A phenylalanine on a short loop is the landmark of this site, on a flagellin C-terminal domain-containing protein from Lactobacillales. A strand rich in charged residues leads into the loop, and an aspartate and an arginine sit on helical structure nearby. The binder was a 94-residue minibinder.

Target sequence: MGIQLEIDKGFSSTTFTVKDDFGFNSKSITVDNYRIADYQLQQARNAMNMAYDVDSGMQQVKQALGIY

Starting binder: SLSPTVKMLVANYDTIIKNLEDALANNEKFKIPAELLPNLPPLPKKTIRLTRAQMRTFLADLKAAKGDPEKIVAAVEKIIKAAAEEEEEEEEAA

Folding the sequences together gives this model.
């Protein structure tokens, strides 16, 4: 069982969803595109390598984006 | 004068292109609000997720528009209609 990061880009904002493989647990945040630098996006992608559950994965994503 | 929706599309044109290219390169998703343009037919969902083929088509049409507001709107209308039609076919096949 793994933790997945789903990135759904839109016209003005991007939604980051962290979920388990079965979809029983998930958390999402939506961030305006102008607030996301390319390096932050790549850091968020890489954060799933260290995630062990949905909560820890979302914390890593938020940390990469500078939200927490 | 341009509608607020068209102004948003023009203002975000370069970013939308960049985000489509990035999503294709990283096997990620791209969503379009189904109610973005008021003259489009009713859609089954509030947002429509594009397939990879649809993202490639949308990207190509956006680049061909070269920032022209009318061509940008046309590209958006085209891809929303195509995505809605593909979802309807999927439901009928099930």
């Amino acid at each position: 069982m793994g933790i997945q990061l789903e990135i759904d880009k839109g016209f003005s904002s991007t939604t980051f969803t962290v979920k388990d493989d079965f979809g029983f647990n998930s958390k999402s945040i939506t961030v305006d595109n102008y607030r996301i630098a390319d390096y932050q996006l790549q850091q968020a992608r890489n954060a799933m390598n260290m995630a062990y559950d949905v909560d820890s994965g979302m914390q890593q994503v938020k940390q990469a984006l500078g939200i927490y | 004068s341009l509608s607020p929706t068209v102004k948003m599309l023009v203002a975000n044109y370069d970013t939308i292109i960049k985000n489509l290219e990035d999503a294709l390169a990283n096997n990620e998703k791209f969503k379009i609000p189904a109610e973005l343009l008021p003259n489009l037919p009713p859609l089954p969902k509030k947002t429509i997720r594009l397939t990879r083929a649809q993202m490639r088509t949308f990207l190509a049409d956006l680049k061909a528009a070269k920032g022209d507001p009318e061509k940008i709107v046309a590209a958006v209308e085209k891809i929303i209609k195509a995505a809605a039609e593909e979802e309807e076919e999927e439901e009928e096949a099930a």

In the starting model, binder residues M8, L9, I16, F30, I32, P33, L36, F58 and V76 gathered around that phenylalanine, the target's F11. The binder's first strand paired with target I7 and K9, and salt bridges reached target E6, D8, K9, D38 and R45.

A script chose the edits, all in the binder, and each candidate was built on and compared with the incumbent, the best design so far. Every structure and binding effect here was computed rather than measured, and could be mistaken.

The first candidate was K29A/F58W. K29, on the first strand, made a salt bridge with target E6, rested against target D8 and formed backbone hydrogen bonds with target I7 and K9. F58, on the second helix, touched target F11. In silico, affinity fell far below the incumbent's, and no reliable bound structure emerged. Alanine favors strands only weakly, and tryptophan may have crowded the pocket around F11.

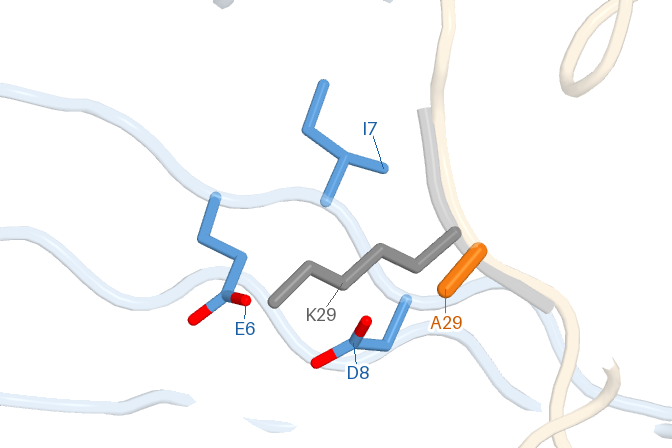
K29A beside target E6, I7 and D8, with the old side chain gray, the new one orange and target residues blue. The close-ups each come from a single predicted structure, whose polar contacts are dashed; the text counts only contacts that most of the models share.

Next came E28Q/V76F. E28, in the loop before the first strand, lay against target I7 and R45 and paired with the arginine's charge. V76, on the third helix, touched target F11. The predicted outcome was a large loss of affinity, with no dependable placement of the binder. Glutamine keeps glutamate's shape without its charge, and phenylalanine needs much more room than valine; either could have mattered.

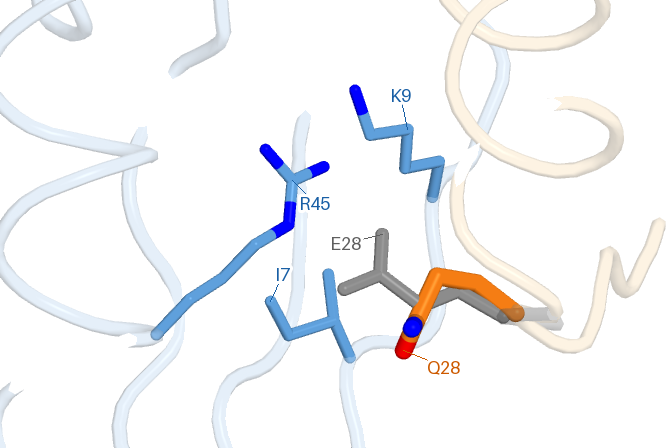
E28Q overlaid on the incumbent's pose, near target I7, K9 and R45.

K29V/V76G changed the strand lysine paired with target E6 and the valine against target F11. Relative to the incumbent, the predicted interaction was weaker, and the binding mode was uncertain. Valine usually suits strands, but glycine can loosen a helix and would strip a side chain from the pocket.

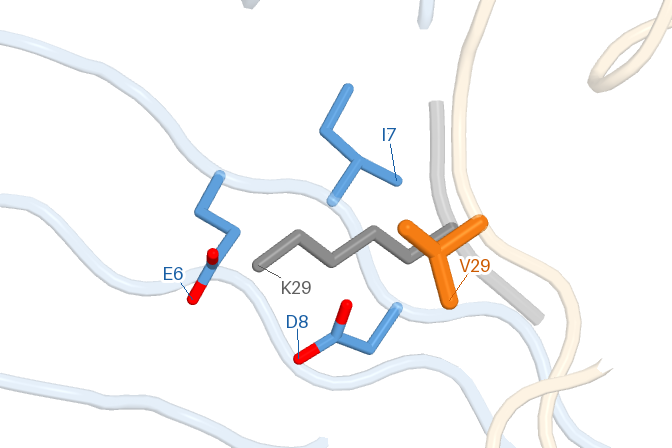
K29V with target E6, I7 and D8.

E28R/V76L replaced the acidic partner of target R45 and the same pocket valine. Modelled affinity declined steeply, and the complex could not be placed with confidence. An arginine facing R45 would turn attraction into repulsion, while leucine may have fitted the pocket poorly.

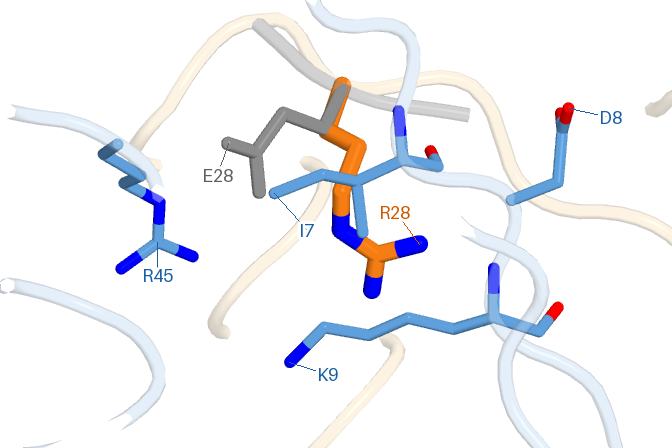
E28R overlaid on the incumbent's pose, near target I7, D8, K9 and R45.

E28I/K29Y edited two neighbors, the salt-bridge partners of target R45 and E6. The prediction was a loss of affinity, again without a trustworthy structure. Both new side chains are uncharged and largely nonpolar, plausibly a poor combination for such a charged patch.

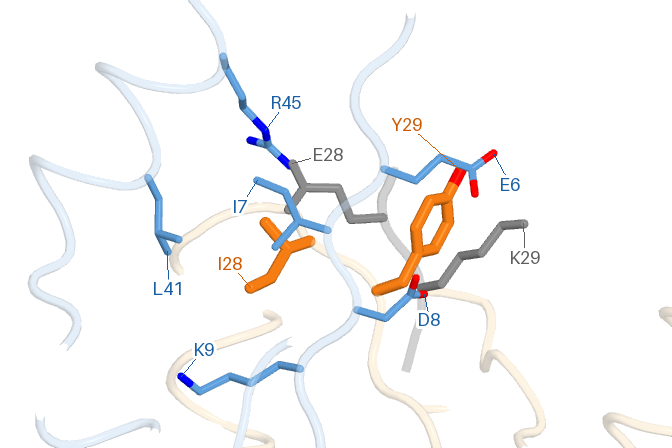
E28I and K29Y among target E6, I7, D8, K9, L41 and R45.

In D22E/F30I/K31N, the first-helix aspartate had bridged target K9 and R45. On the strand, F30 had covered target K9, G10 and F11, while K31 touched target D8 and bonded to K9 through the backbone. Together the edits made the predicted interaction much weaker and left the pose unresolved. Glutamate's extra length may have misplaced the charge, and isoleucine lacks the broad face of a ring.

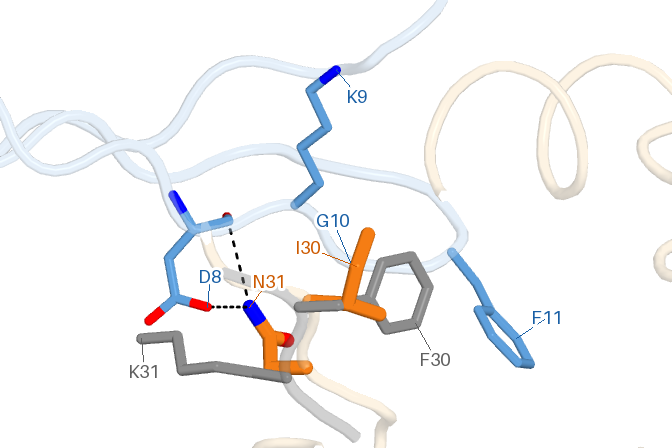
F30I and K31N with target D8, K9, G10 and F11.

D22T/K29R/K31Y altered the aspartate between target K9 and R45, plus the two strand lysines beside target E6 and D8. In silico, affinity dropped far below the incumbent's, and no credible complex formed. Arginine preserved the charge at 29, but threonine could not replace two salt bridges, which is one possible cause.

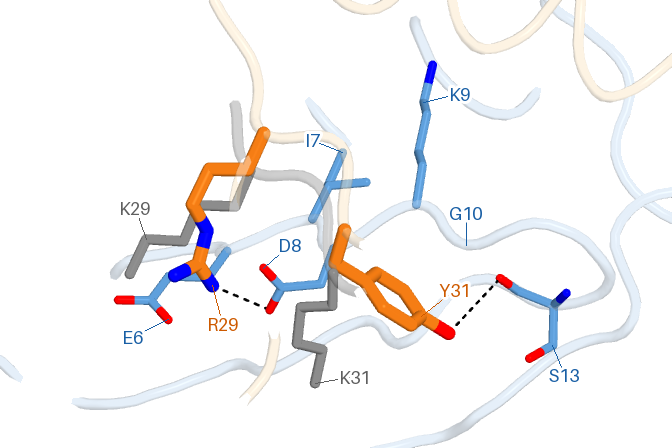
K29R and K31Y along target E6 through G10, with S13.

K31N/F58Y combined an edit beside target D8 with one against target F11. The predicted outcome was reduced affinity, with the binder's position in doubt. Asparagine tends to be a weak strand former, and tyrosine may have put a hydroxyl in a greasy spot without a partner.

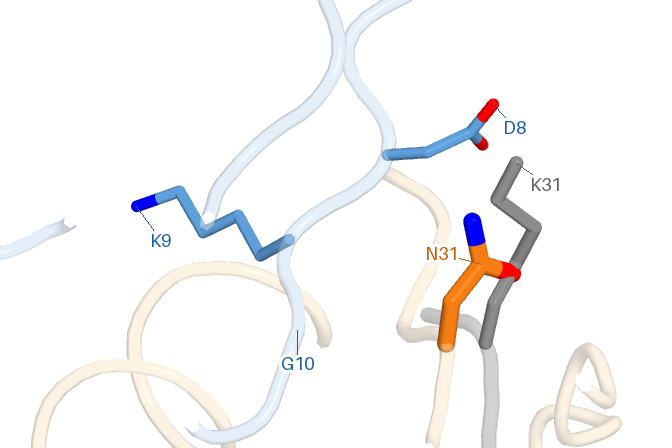
K31N near target D8, K9 and G10.

E28N/F30A/R49N replaced the partner of target R45, the ring over the target's loop, and a second-strand arginine that bridged target E6 and D8. Against the incumbent, the computed interaction was far weaker and yielded no firm pose. Removing two charges and a large nonpolar surface at once probably left too little to hold the site.

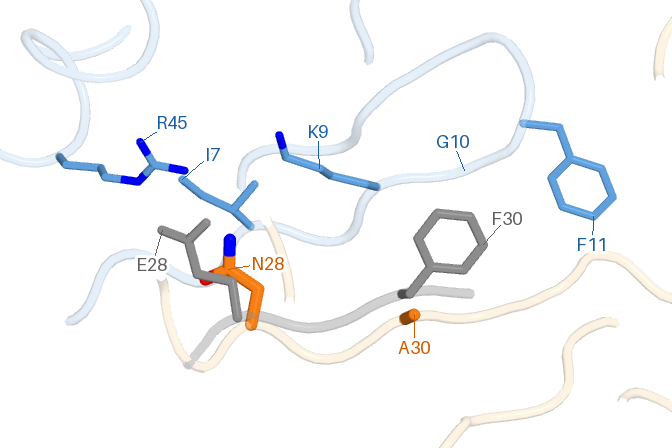
E28N and F30A overlaid on the incumbent's pose, near target I7, K9, G10, F11 and R45.

N26Y/F58R changed a first-helix asparagine resting on target R45 and the second-helix ring touching target F11. Modelled affinity fell sharply, and the bound arrangement was unclear. Burying arginine's charge in a hydrophobic pocket is costly, which makes F58R a suspect, though the edits were not tested separately.

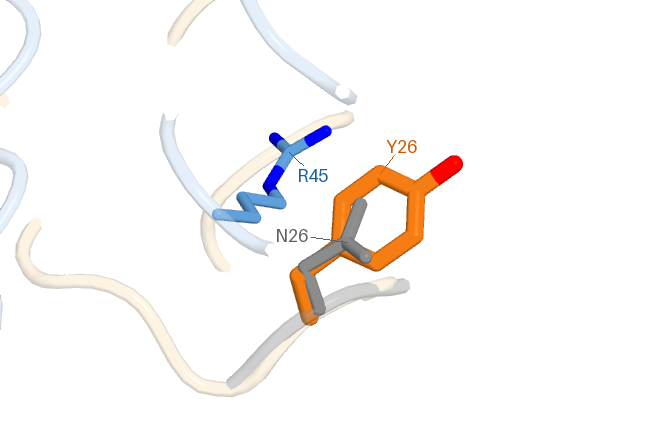
N26Y overlaid on the incumbent's pose, beside target R45.

N26F/F30Y revisited the asparagine on target R45 and the ring across target K9, G10 and F11. The prediction was a gain of affinity, and this candidate became the incumbent. Both new residues kept their predecessors' contacts, although binder E28 stopped packing against R45 (its salt bridge survived) and binder R49 lost its bridge to target E6. An aromatic face can stack favorably on arginine, and tyrosine preserves the ring at 30, but the contacts alone did not explain the gain.

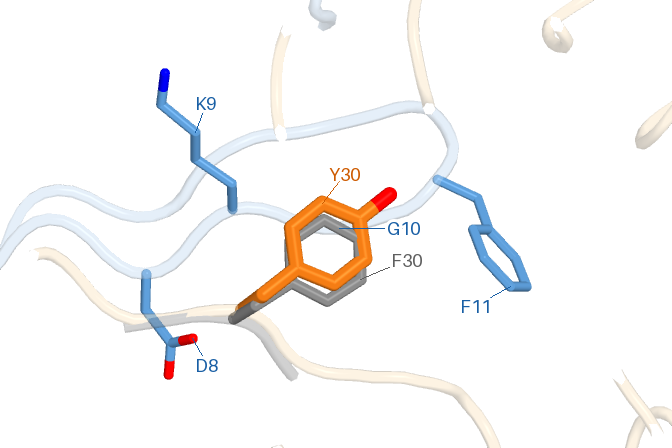
F30Y against target D8, K9, G10 and F11.

E28I/I32P edited the glutamate that touched target I7 and bridged R45, along with a strand isoleucine against target F11. Relative to the new incumbent, the predicted interaction was much weaker, with no convincing pose. Besides the missing charge, proline's constrained backbone may have distorted the strand.

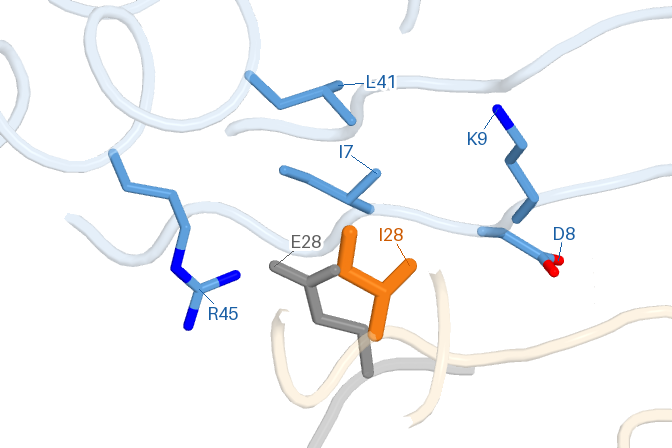
E28I near target I7, D8, K9, L41 and R45.

T15S/I32L changed a first-helix threonine that only grazed target N33 and the isoleucine against target F11. In silico, affinity declined greatly, and the binder found no reliable position. Both swaps look mild, but each removes a branch next to the backbone. At 32, that branch may support both the strand and the pocket's shape.

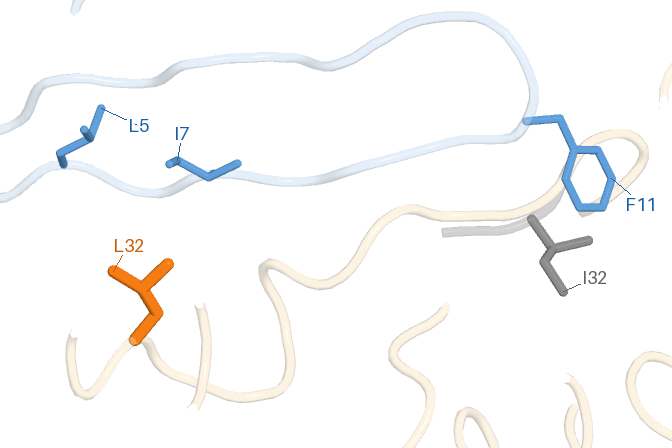
I32L overlaid on the incumbent's pose, near target L5, I7 and F11.

K18H/L36I replaced the first-helix lysine paired with target D38 and a loop leucine touching target F11. The predicted outcome was a heavy loss of affinity, and the complex was too uncertain to read. Histidine is shorter than lysine and mostly neutral, so the salt bridge may have gone; isoleucine could also have disturbed the packing.

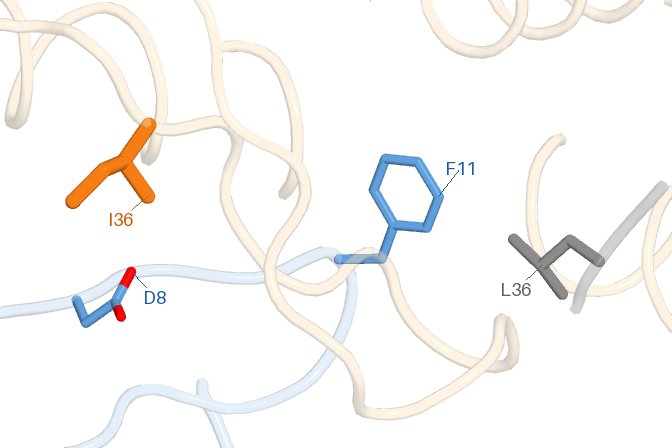
L36I overlaid on the incumbent's pose, near target D8 and F11.

K29N/K31V/P41G changed both strand lysines and a loop proline with no lasting target contact. Besides pairing with the target's backbone, K29 had bridged target E6, K31 had hydrogen bonded to target T15, and both had touched target D8. The edits made the predicted interaction stronger than the incumbent's and were carried forward.

The backbone pairing and the packing on D8 survived. Binder N29 traded the E6 bridge for a hydrogen bond to D8, and binder V31 gave up the T15 bond. Elsewhere in the binder, Y30 gained a hydrogen bond to the backbone of target G10, E28 packed against target R45 again, and R49 recovered its bridge to E6. Valine's preference for strands may have helped settle the pairing, though no single edit can take the credit. Evidently the model did not require lysine at 29, so losing its charge was unlikely to be the whole story in earlier candidates.

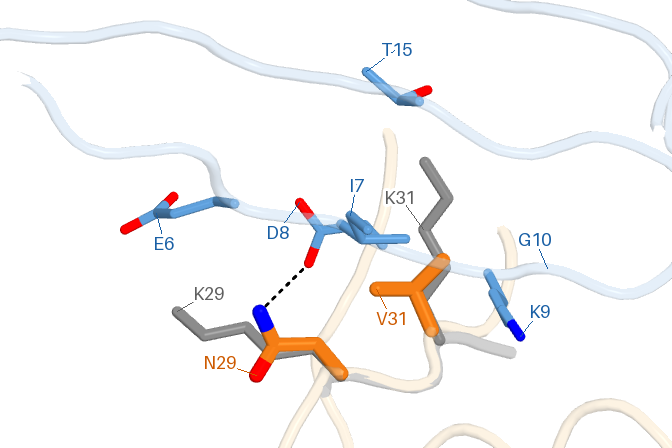
K29N and K31V along target E6 through G10, with T15.

E28K/V31N replaced the glutamate against target I7 and R45 and the new valine beside target D8. Modelled affinity sank far below the incumbent's, leaving no dependable structure. Lysine would be expected to repel R45, and asparagine may have weakened the strand.

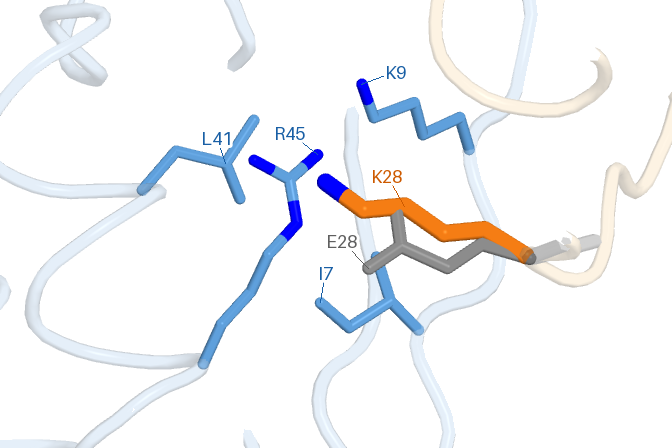
E28K overlaid on the incumbent's pose, near target I7, K9, L41 and R45.

N19E/R49N changed a first-helix asparagine resting on target K9 and the arginine bridging target E6 and D8. The prediction was a loss of affinity. Binder E19 still touched K9 and added a hydrogen bond to target N33, while binder N29 picked up one to E6. However, N49 made no persistent contact, Y30 lost its bond to target G10, and I16 and F58 came away from target F11. The new hydrogen bonds apparently could not offset the missing salt bridges and looser pocket.

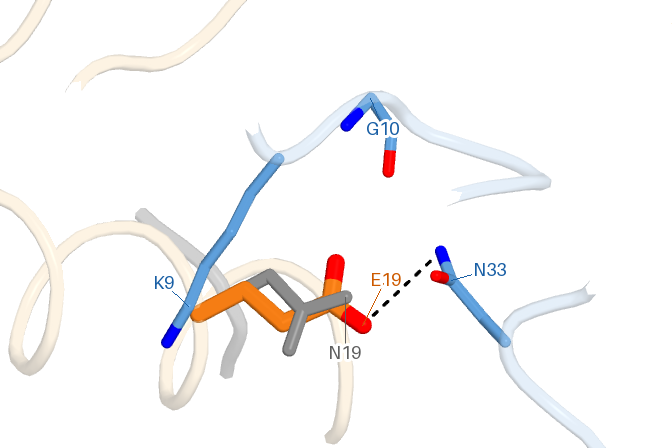
N19E with target K9, G10 and N33.

L2S/A82E edited a residue near the binder's N-terminus and another on its third helix, neither in regular contact with the target. Relative to the incumbent, the predicted interaction was stronger, and both edits were kept. The new residues also stayed off the target, so contacts offered no explanation. An indirect effect of these more polar side chains on the binder itself was possible.

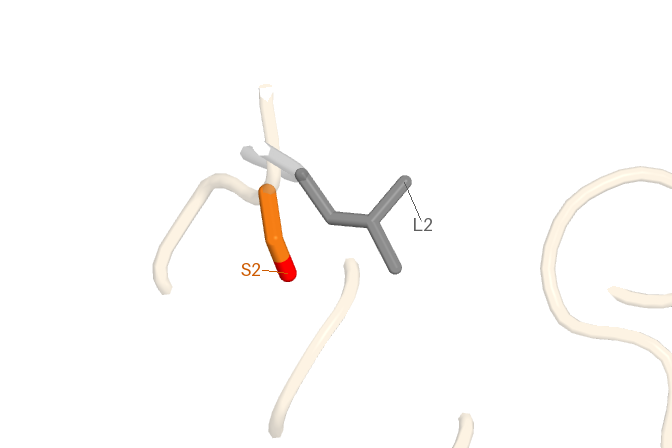
L2S, with no target residue close enough to be drawn.

F26H/E28D/V31I changed the ring on target R45, the glutamate against target I7 and R45, and the valine beside target D8. In silico, affinity declined by a wide margin, and the incumbent stayed. Yet H26 still touched R45, I31 kept valine's contacts, and D28 bridged both R45 and target K9, though it no longer packed against the arginine. The smaller residues at 26 and 28 may have enclosed R45 less well, but the contacts hardly accounted for so large a drop.

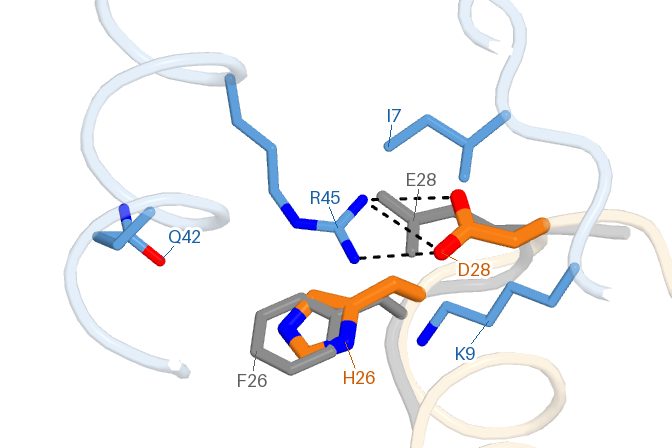
F26H and E28D among target I7, K9, Q42 and R45.

The best design overall was therefore the L2S/A82E candidate, carrying L2S/N26F/K29N/F30Y/K31V/P41G/A82E in full. It had a confidently modelled interface and was predicted to bind far better than the start.

Final binder: SSSPTVKMLVANYDTIIKNLEDALAFNENYVIPAELLPNLGPLPKKTIRLTRAQMRTFLADLKAAKGDPEKIVAAVEKIIKEAAEEEEEEEEAA

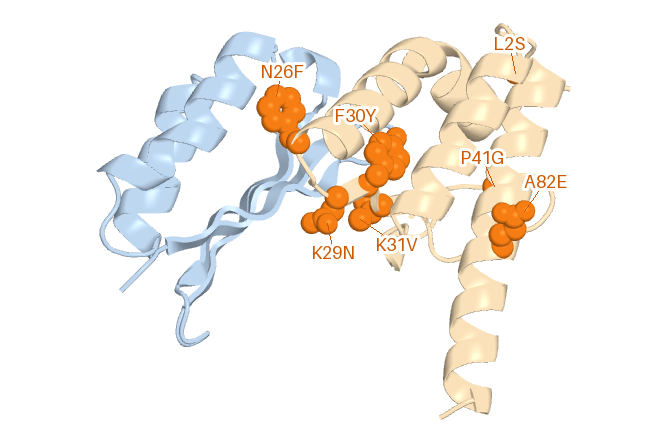
The final complex, with the target pale blue, the binder pale orange and side chains that differ from the start as orange spheres.

For this target, the predictions favor a snug, nonpolar pocket around its F11, lined in the final binder by M8, L9, I16, Y30, I32, P33, L43, F58 and V76. They also favor a strand whose positions 29 and 31 pair with the backbone of target I7 and K9. Asparagine, tyrosine and valine at 29 to 31 served best, keeping a ring over the target's loop and adding hydrogen bonds to target D8 and G10.

Around that core, the favored binder matches the target's charges: D22 for target K9 and R45, E28 for R45, K18 for target D38, and R49 for target E6 and D8, with an aromatic F26 against R45. Edits always came in groups, so the warnings apply to combinations. Still, the predictions argue against replacing E28, even with aspartate, removing the other charged partners, putting asparagine at 31, dropping the ring at 30, or reshaping the pocket at 32, 36, 58 and 76.